Interviewer: An isoleucine stands out in the middle of this site, a hydrophobic side chain on a helix face made mostly of polar ones. It belongs to a SarA/Rot family transcriptional regulator from Mammaliicoccus sciuri, and the binder is a nanobody, numbered sequentially like the target.

The target, possibly one domain of the protein: MTEYKNELLKLNYLNFQVKKILKKNCALNIYHLKILKFINDNQKRRKYTALDFKEVLRINQTMLTHVISYLHDLNYYKKERLKQDERKIIVIVETRHKTKISQLINQIEIDFQHNLNEISTDLNTDYFVDYAIEINRVMSDIHFNINHQYKMNIDQFMILLFIEMSHNGCRTLEDIKDQFGWDLVKNQ

The starting nanobody: QVQLQESGGGLVQAGGSLRLSCAASGTDFKDSPMGWYRQAPGKEREFVAAIGFSGSTVYADSVKGRFTISRDNAKNTVYLQMNSLKPEDTAVYYCAVIRLSFRSTSGVAYWGQGTQVTVSS

This is the structural model for those sequences.
Amino acid sequence: MTEYKNELLKLNYLNFQVKKILKKNCALNIYHLKILKFINDNQKRRKYTALDFKEVLRINQTMLTHVISYLHDLNYYKKERLKQDERKIIVIVETRHKTKISQLINQIEIDFQHNLNEISTDLNTDYFVDYAIEINRVMSDIHFNINHQYKMNIDQFMILLFIEMSHNGCRTLEDIKDQFGWDLVKNQ
Amino acid sequence: QVQLQESGGGLVQAGGSLRLSCAASGTDFKDSPMGWYRQAPGKEREFVAAIGFSGSTVYADSVKGRFTISRDNAKNTVYLQMNSLKPEDTAVYYCAVIRLSFRSTSGVAYWGQGTQVTVSS
Repeated sequence: MTEYKNELLKLNYLNFQVKKILKKNCALNIYHLKILKFINDNQKRRKYTALDFKEVLRINQTMLTHVISYLHDLNYYKKERLKQDERKIIVIVETRHKTKISQLINQIEIDFQHNLNEISTDLNTDYFVDYAIEINRVMSDIHFNINHQYKMNIDQFMILLFIEMSHNGCRTLEDIKDQFGWDLVKNQ
Repeated sequence: QVQLQESGGGLVQAGGSLRLSCAASGTDFKDSPMGWYRQAPGKEREFVAAIGFSGSTVYADSVKGRFTISRDNAKNTVYLQMNSLKPEDTAVYYCAVIRLSFRSTSGVAYWGQGTQVTVSS
């Protein structure tokens, strides 16, 4: 029981730091990373449908369209619409796009290794981008279950868990701020 | 096209220091992750250090705390400061533009010519 709760706090903290690094350093969210990593793992493949990306992502169509368009606007690939269905999009990844994507994935790996290496000795992985994507998938499932069962958001649940697991049951606001990366003014 | 020119190698006694430089041309340097690799006689080329365009760095365990990679985007140059050198650091050192992976030599897009570093006991 206690070991499971400790691992959940660690995963939540890592998931938060991953998203923070992506936004700050690359102006990307986790869904952008998932698409780019999927393309990067399929170096011989040139064409993708929106359905291919929908199966990689578990998001609604509106968000999927936004994510695809954002990466297109940043010139990571081309897109075309099928003449018979203007809502169907084909993504085309040329050699120059593959190079740009690969360099970005390596940059993100370097950023993660650099910034997250000290967070846990148990996470000495050579492929942190893959691990970060898996952490996000797991935490998203946990978030959904917490909202469904407890009517809490993930932050509220994790704070209560952190306090419960404190040795003395005593935590300051500064301890909470350090664990969750919150600004005191914003998190009243 | 892409050219990488290493300099700063040489002979040094154990415990000494060297600073390697790598001037890059023909690439969008400020958007490229860069690395240093080395190859000792009779061994395969191995990863030493990588630096991203944000300034983030990663090191091989064998050089952590002793080597520092840095870059100067205005000069299109990457550096490797090597301190507390050991005879085991003797190798040809290669500058690289990283494309697929920094941990594997097959993930490198372009290699420099190499510069010899020799550490005597």

How do they meet?

Designer: That isoleucine is the target's I110, flanked by N106, Q107, D111 and H114. The nanobody's CDR2 lies against this helix, with CDR1 and CDR3 alongside, and CDR3 also reaches the target's loop residue D126. All the structures and binding changes here are computed predictions, with nothing measured. Each candidate is compared with the template, the best design so far.

Interviewer: What does S56→L do in CDR2?

Designer: It underperforms badly in silico. The binder's S56 sits against the target's I110, D111 and H114 and hydrogen bonds to D111. With leucine, no reliable binding arrangement emerges. A bulkier, nonpolar side chain probably fits poorly beside that carboxylate.

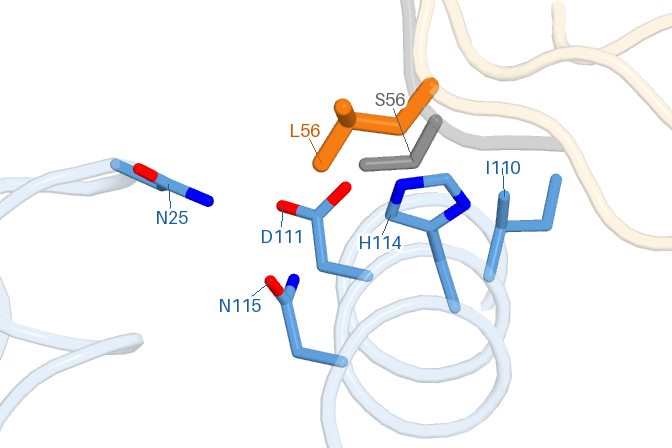
S56→L near the target's I110, D111 and H114, with the old side chain in gray, the new one in orange and target residues in blue. Only one of the repeated predictions is pictured each time, with dashes for its possible hydrogen bonds; the discussion ignores those that don't recur across predictions.

Interviewer: And P33→I, in CDR1?

Designer: That swap is expected to help, and it enters the template. Proline touches the target's Q103 and Q107, whereas isoleucine rests on N106, Q107 and I110. The likely benefit is a branched hydrocarbon meeting the site's hydrophobic center.

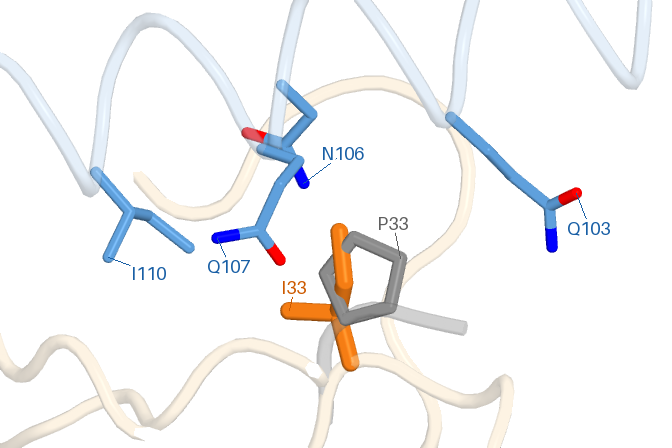
P33→I with the target's Q103, N106, Q107 and I110.

Interviewer: What about I33→F at the same position?

Designer: Phenylalanine is expected to hurt a great deal. Where isoleucine fits against the target's N106, Q107 and I110, the aromatic version yields no dependable model of the complex. I infer that the space is too tight for a rigid ring, so I33 stays.

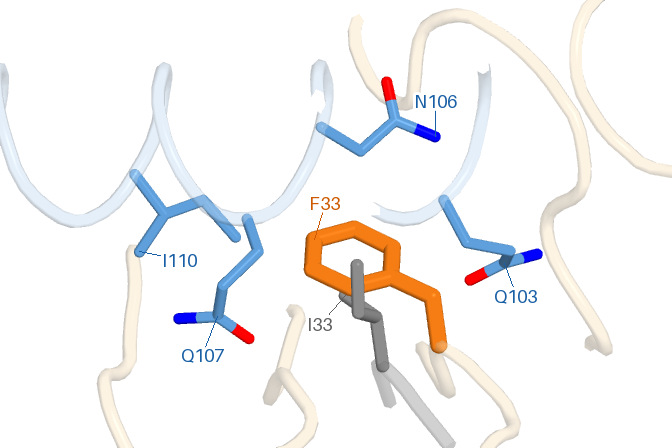
I33→F with the target's Q103, N106, Q107 and I110.

Interviewer: How does R103→S fare in CDR3?

Designer: This candidate underperforms in silico. The binder's arginine lies against the target's D126, forming a salt bridge with its side chain and a hydrogen bond to its backbone. Serine only grazes D126, and the nanobody shifts on the target. Arginine's reach and positive charge seem to anchor this edge of the interface.

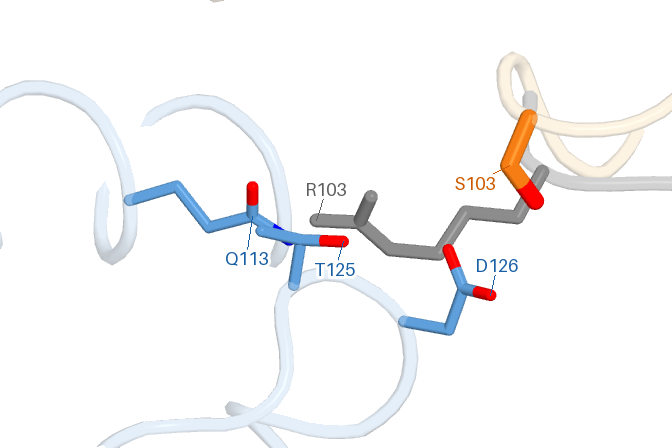
R103→S with the target's Q113, T125 and D126.

Interviewer: Back in CDR2, what happens with S54→K?

Designer: It is expected to hurt. The binder's S54 hydrogen bonds to the target's Q107 and D111, and lysine gives those up for a bond to the backbone of the target's N25. A positive charge near an aspartate sounds attractive, but lysine appears to overshoot the partners that a short hydroxyl reaches.

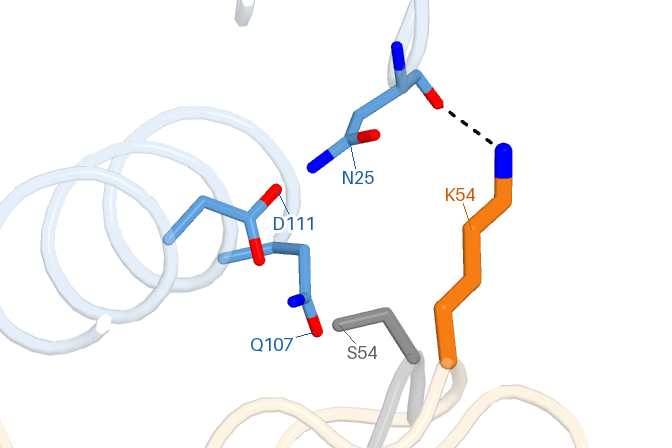
S54→K with the target's N25, Q107 and D111.

Interviewer: What comes of the CDR3 pair I98→A/L100→F?

Designer: Together they outperform the template in silico, and both are carried forward. Binder position 98 only brushes the target's N106, before and after. At 100, leucine skims the target's S102 and N106, while phenylalanine settles against S102. Elsewhere, the binder's R103 gains a hydrogen bond to the target's Q113, and the binder's V58 loses contact with that glutamine. The loop may be seated better, but this candidate cannot tell us which swap is responsible.

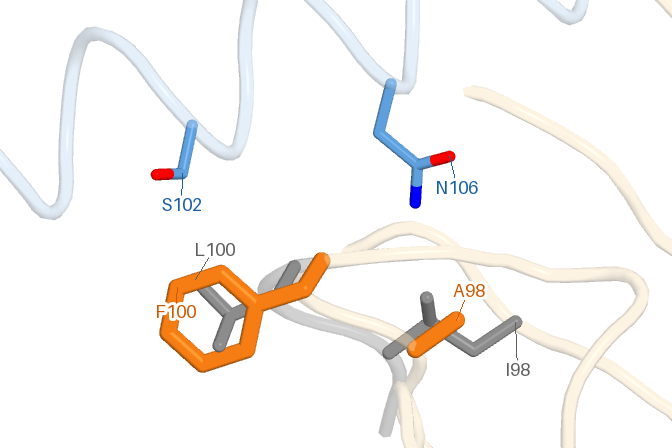
I98→A/L100→F with the target's S102 and N106.

Interviewer: And G52→S, in CDR2?

Designer: In silico it underperforms, despite added contacts. Glycine makes only glancing contact with the target's Q107 and I110, while serine hydrogen bonds to Q107 and presses on I110. The binder's A98 also gains a backbone hydrogen bond to the target's N106, and its F100 reaches the target's T99. These contacts don't explain the loss. Perhaps the loop needs glycine's small size or backbone freedom.

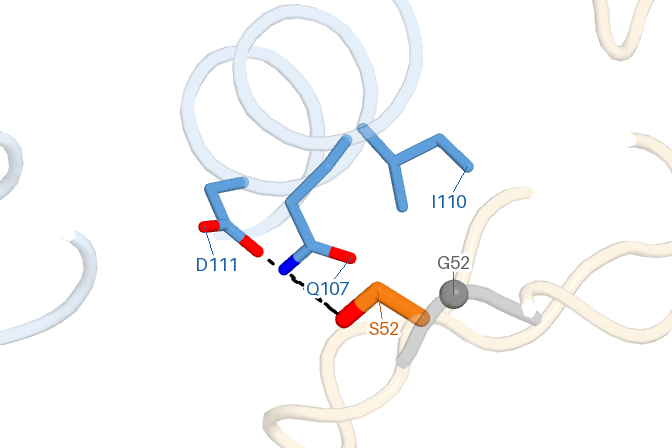
G52→S with the target's Q107, I110 and D111.

Interviewer: Next door, what does F53→W do?

Designer: Tryptophan is expected to help, so it joins the template. The binder's F53 lies on the target's Q103 and Q107, with a backbone hydrogen bond to Q107. W53 keeps all of that and extends to the target's L104. The larger ring plausibly covers more nonpolar surface without disturbing the loop.

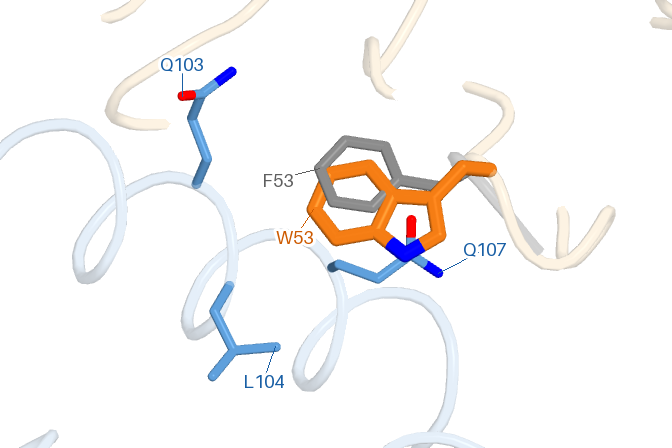
F53→W with the target's Q103, L104 and Q107.

Interviewer: What about S32→N in CDR1?

Designer: The prediction is essentially unchanged. The binder's serine has no lasting contact with the target, and asparagine just grazes the target's Q103. The binder's F100 also picks up the target's T99. Such peripheral touches seem to add little, and the template keeps serine.

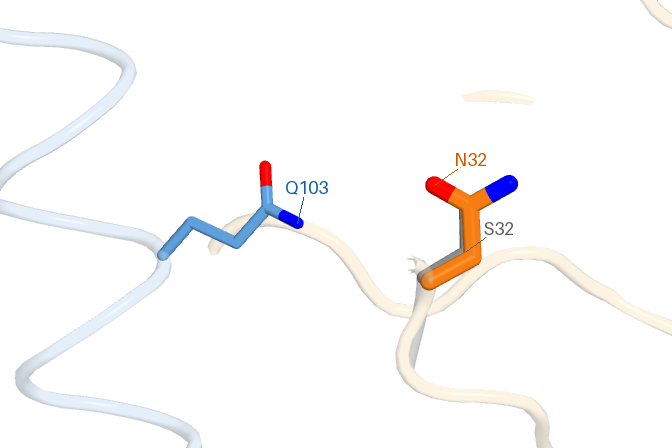
S32→N with the target's Q103.

Interviewer: And T105→V in CDR3?

Designer: It is expected neither to help nor to hurt. Neither threonine nor valine at this binder position holds a contact with the target. Trading a hydroxyl for a methyl preserves the shape and apparently goes unnoticed at the interface.

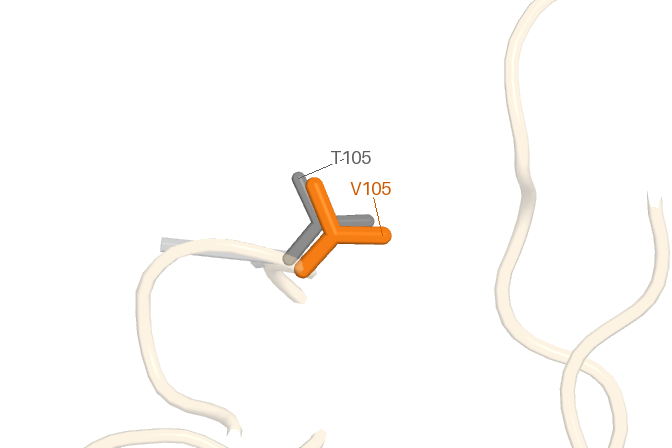
T105→V, with no target residue close enough to be drawn.

Interviewer: How does S56→D turn out?

Designer: It comes out about level with the template in silico. Aspartate loses serine's hydrogen bond to the target's D111 and its contact with I110, and puts a negative charge close to D111. However, it still lies against D111 and H114 and gains a hydrogen bond to the target's N115, which may offset the cost. Taken with the leucine result, this suggests the position accepts small polar side chains. S56 remains.

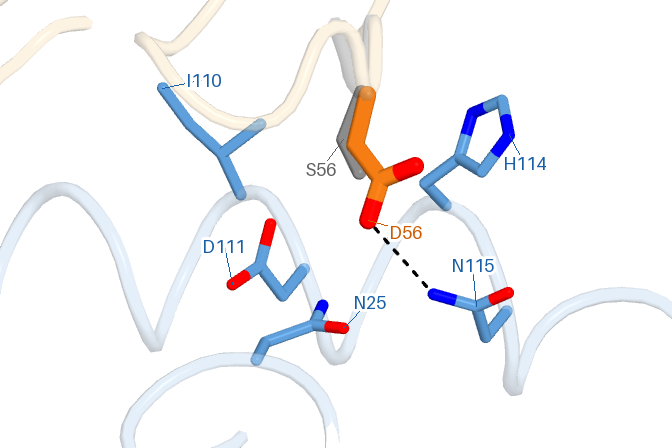
S56→D with the target's I110, D111, H114 and N115.

Interviewer: What does I33→L do?

Designer: Leucine underperforms isoleucine in silico. It keeps the target's N106 and Q107 but touches Q103 in place of I110. Backbone bonding to N106 also moves from the binder's F102 to its R99 and F100. The two side chains are isomers, so shape is the likely issue. Of the residues tried here, only isoleucine is seen to pack on I110.

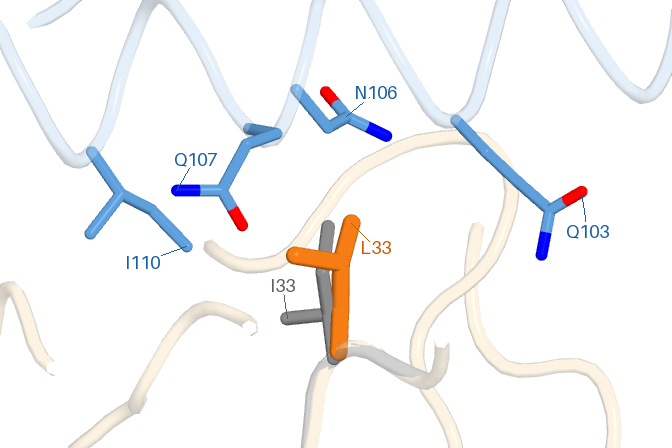
I33→L with the target's Q103, N106, Q107 and I110.

Interviewer: And the combination S32→N/I51→V?

Designer: It makes no appreciable difference to predicted binding. The binder's N32 again brushes the target's Q103, and position 51 in CDR2 has no steady partner as isoleucine or valine. Since S32→N alone is also neutral, trimming position 51 seems to matter little. Neither swap is kept.

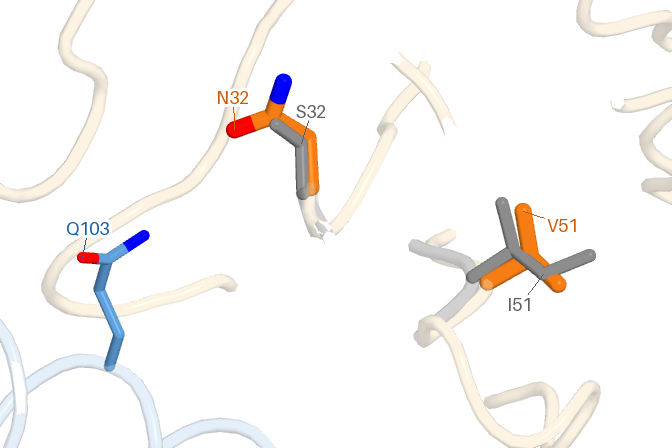
S32→N/I51→V with the target's Q103.

Interviewer: What happens with R99→K in CDR3?

Designer: The computed result is roughly a tie. The binder's arginine rests on the target's T99 and Q103. Lysine keeps Q103, lets go of T99 and gains a backbone hydrogen bond to the target's N106. Arginine forms no salt bridge here, so its particular head group is probably dispensable.

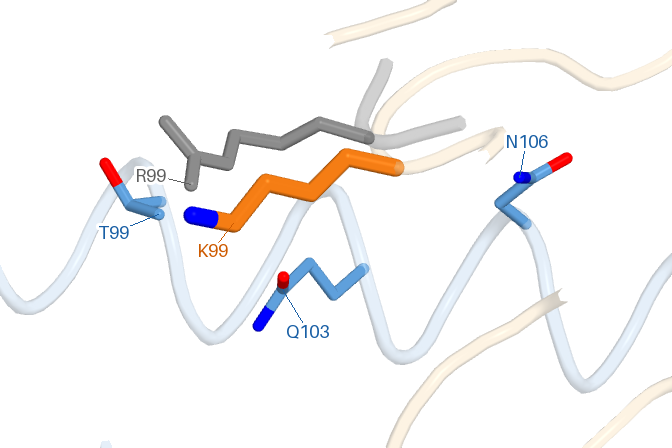
R99→K with the target's T99, Q103 and N106.

Interviewer: What about F100→L, which restores the starting residue?

Designer: The candidate performs about as well as the template in silico. The ring's contact with the target's S102 disappears, and the backbones of the binder's L100 and R99 bond to the target's N106 while that of its F102 lets go. So phenylalanine is not essential in this setting. That hints that I98→A matters in the earlier pair, though it is never tried alone and W53 has since been added. The template retains F100.

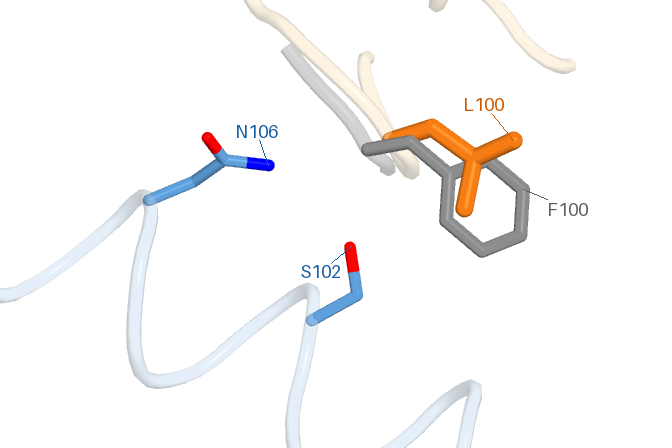
F100→L with the target's S102 and N106.

Interviewer: And R99→S?

Designer: No real change is expected. Like lysine, the binder's serine touches the target's Q103, loses T99 and makes a backbone hydrogen bond to N106. Neither length nor positive charge appears necessary here, in contrast to the binder's R103, where the same swap costs a salt bridge.

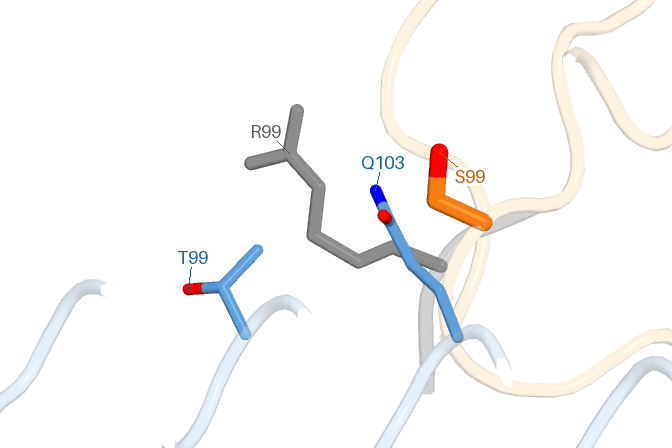
R99→S with the target's T99 and Q103.

Interviewer: How does F102→L fare in CDR3?

Designer: It is expected to hurt severely. The binder's F102 lies on the target's E109 and I110, with a backbone hydrogen bond to N106. Leucine keeps both side-chain neighbors but loses that bond. Meanwhile the binder's V58 regains the target's Q113, and the backbone of its R99 bonds to the target's S102 and N106. The lost bond alone is an unlikely explanation, since it also disappears in the neutral F100→L candidate. I infer that the broad, flat ring covers this patch in a way leucine cannot.

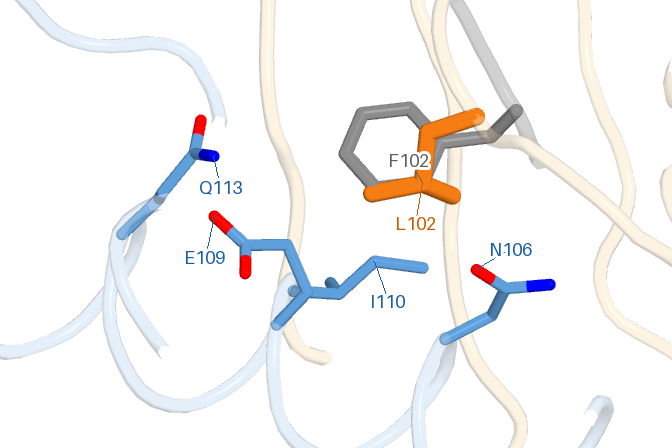
F102→L with the target's N106, E109, I110 and Q113.

Interviewer: Which design comes out best overall?

Designer: The one carrying P33→I/F53→W/I98→A/L100→F. It outperforms the starting nanobody by a wide margin in silico, although confidence in its predicted interface is only moderate.

Its sequence: QVQLQESGGGLVQAGGSLRLSCAASGTDFKDSIMGWYRQAPGKEREFVAAIGWSGSTVYADSVKGRFTISRDNAKNTVYLQMNSLKPEDTAVYYCAVARFSFRSTSGVAYWGQGTQVTVSS

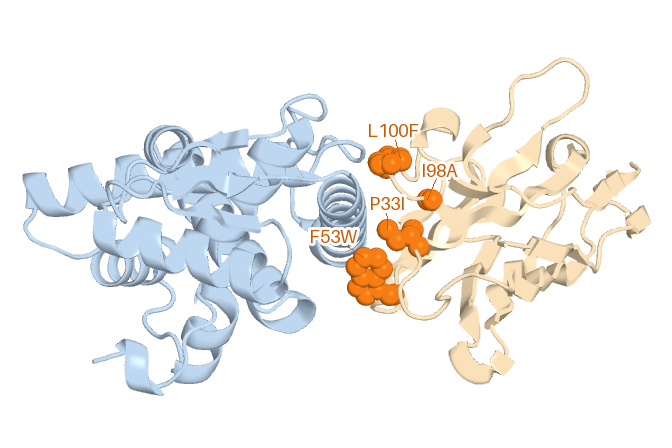
The whole final complex, with the target in pale blue, the binder in pale orange and the side chains that differ from the start as orange spheres.

Interviewer: So what does this target want from a binder?

Designer: The predictions favor well-shaped hydrophobic cover around the target's I110, with isoleucine at binder position 33 and phenylalanine at 102. They favor tryptophan at binder position 53, lying across the target's Q103, L104 and Q107. Near the target's D111, they prefer short polar side chains, with serine at binder position 54 and serine or aspartate at 56, next to a T57 that hydrogen bonds to the target's H114. Binder position 52 does better as glycine than serine, and arginine at 103 supplies the charge for the target's D126.

Alanine at binder position 98 and phenylalanine at 100 are favored as a pair, though leucine at 100 serves about as well. Binder positions 32, 51, 99 and 105 tolerate the swaps tried. The predictions argue against phenylalanine or leucine at 33, lysine at 54, leucine at 56 or 102, and serine at 103. At the center of this site, the right shape seems to count for more than extra bulk or extra contacts.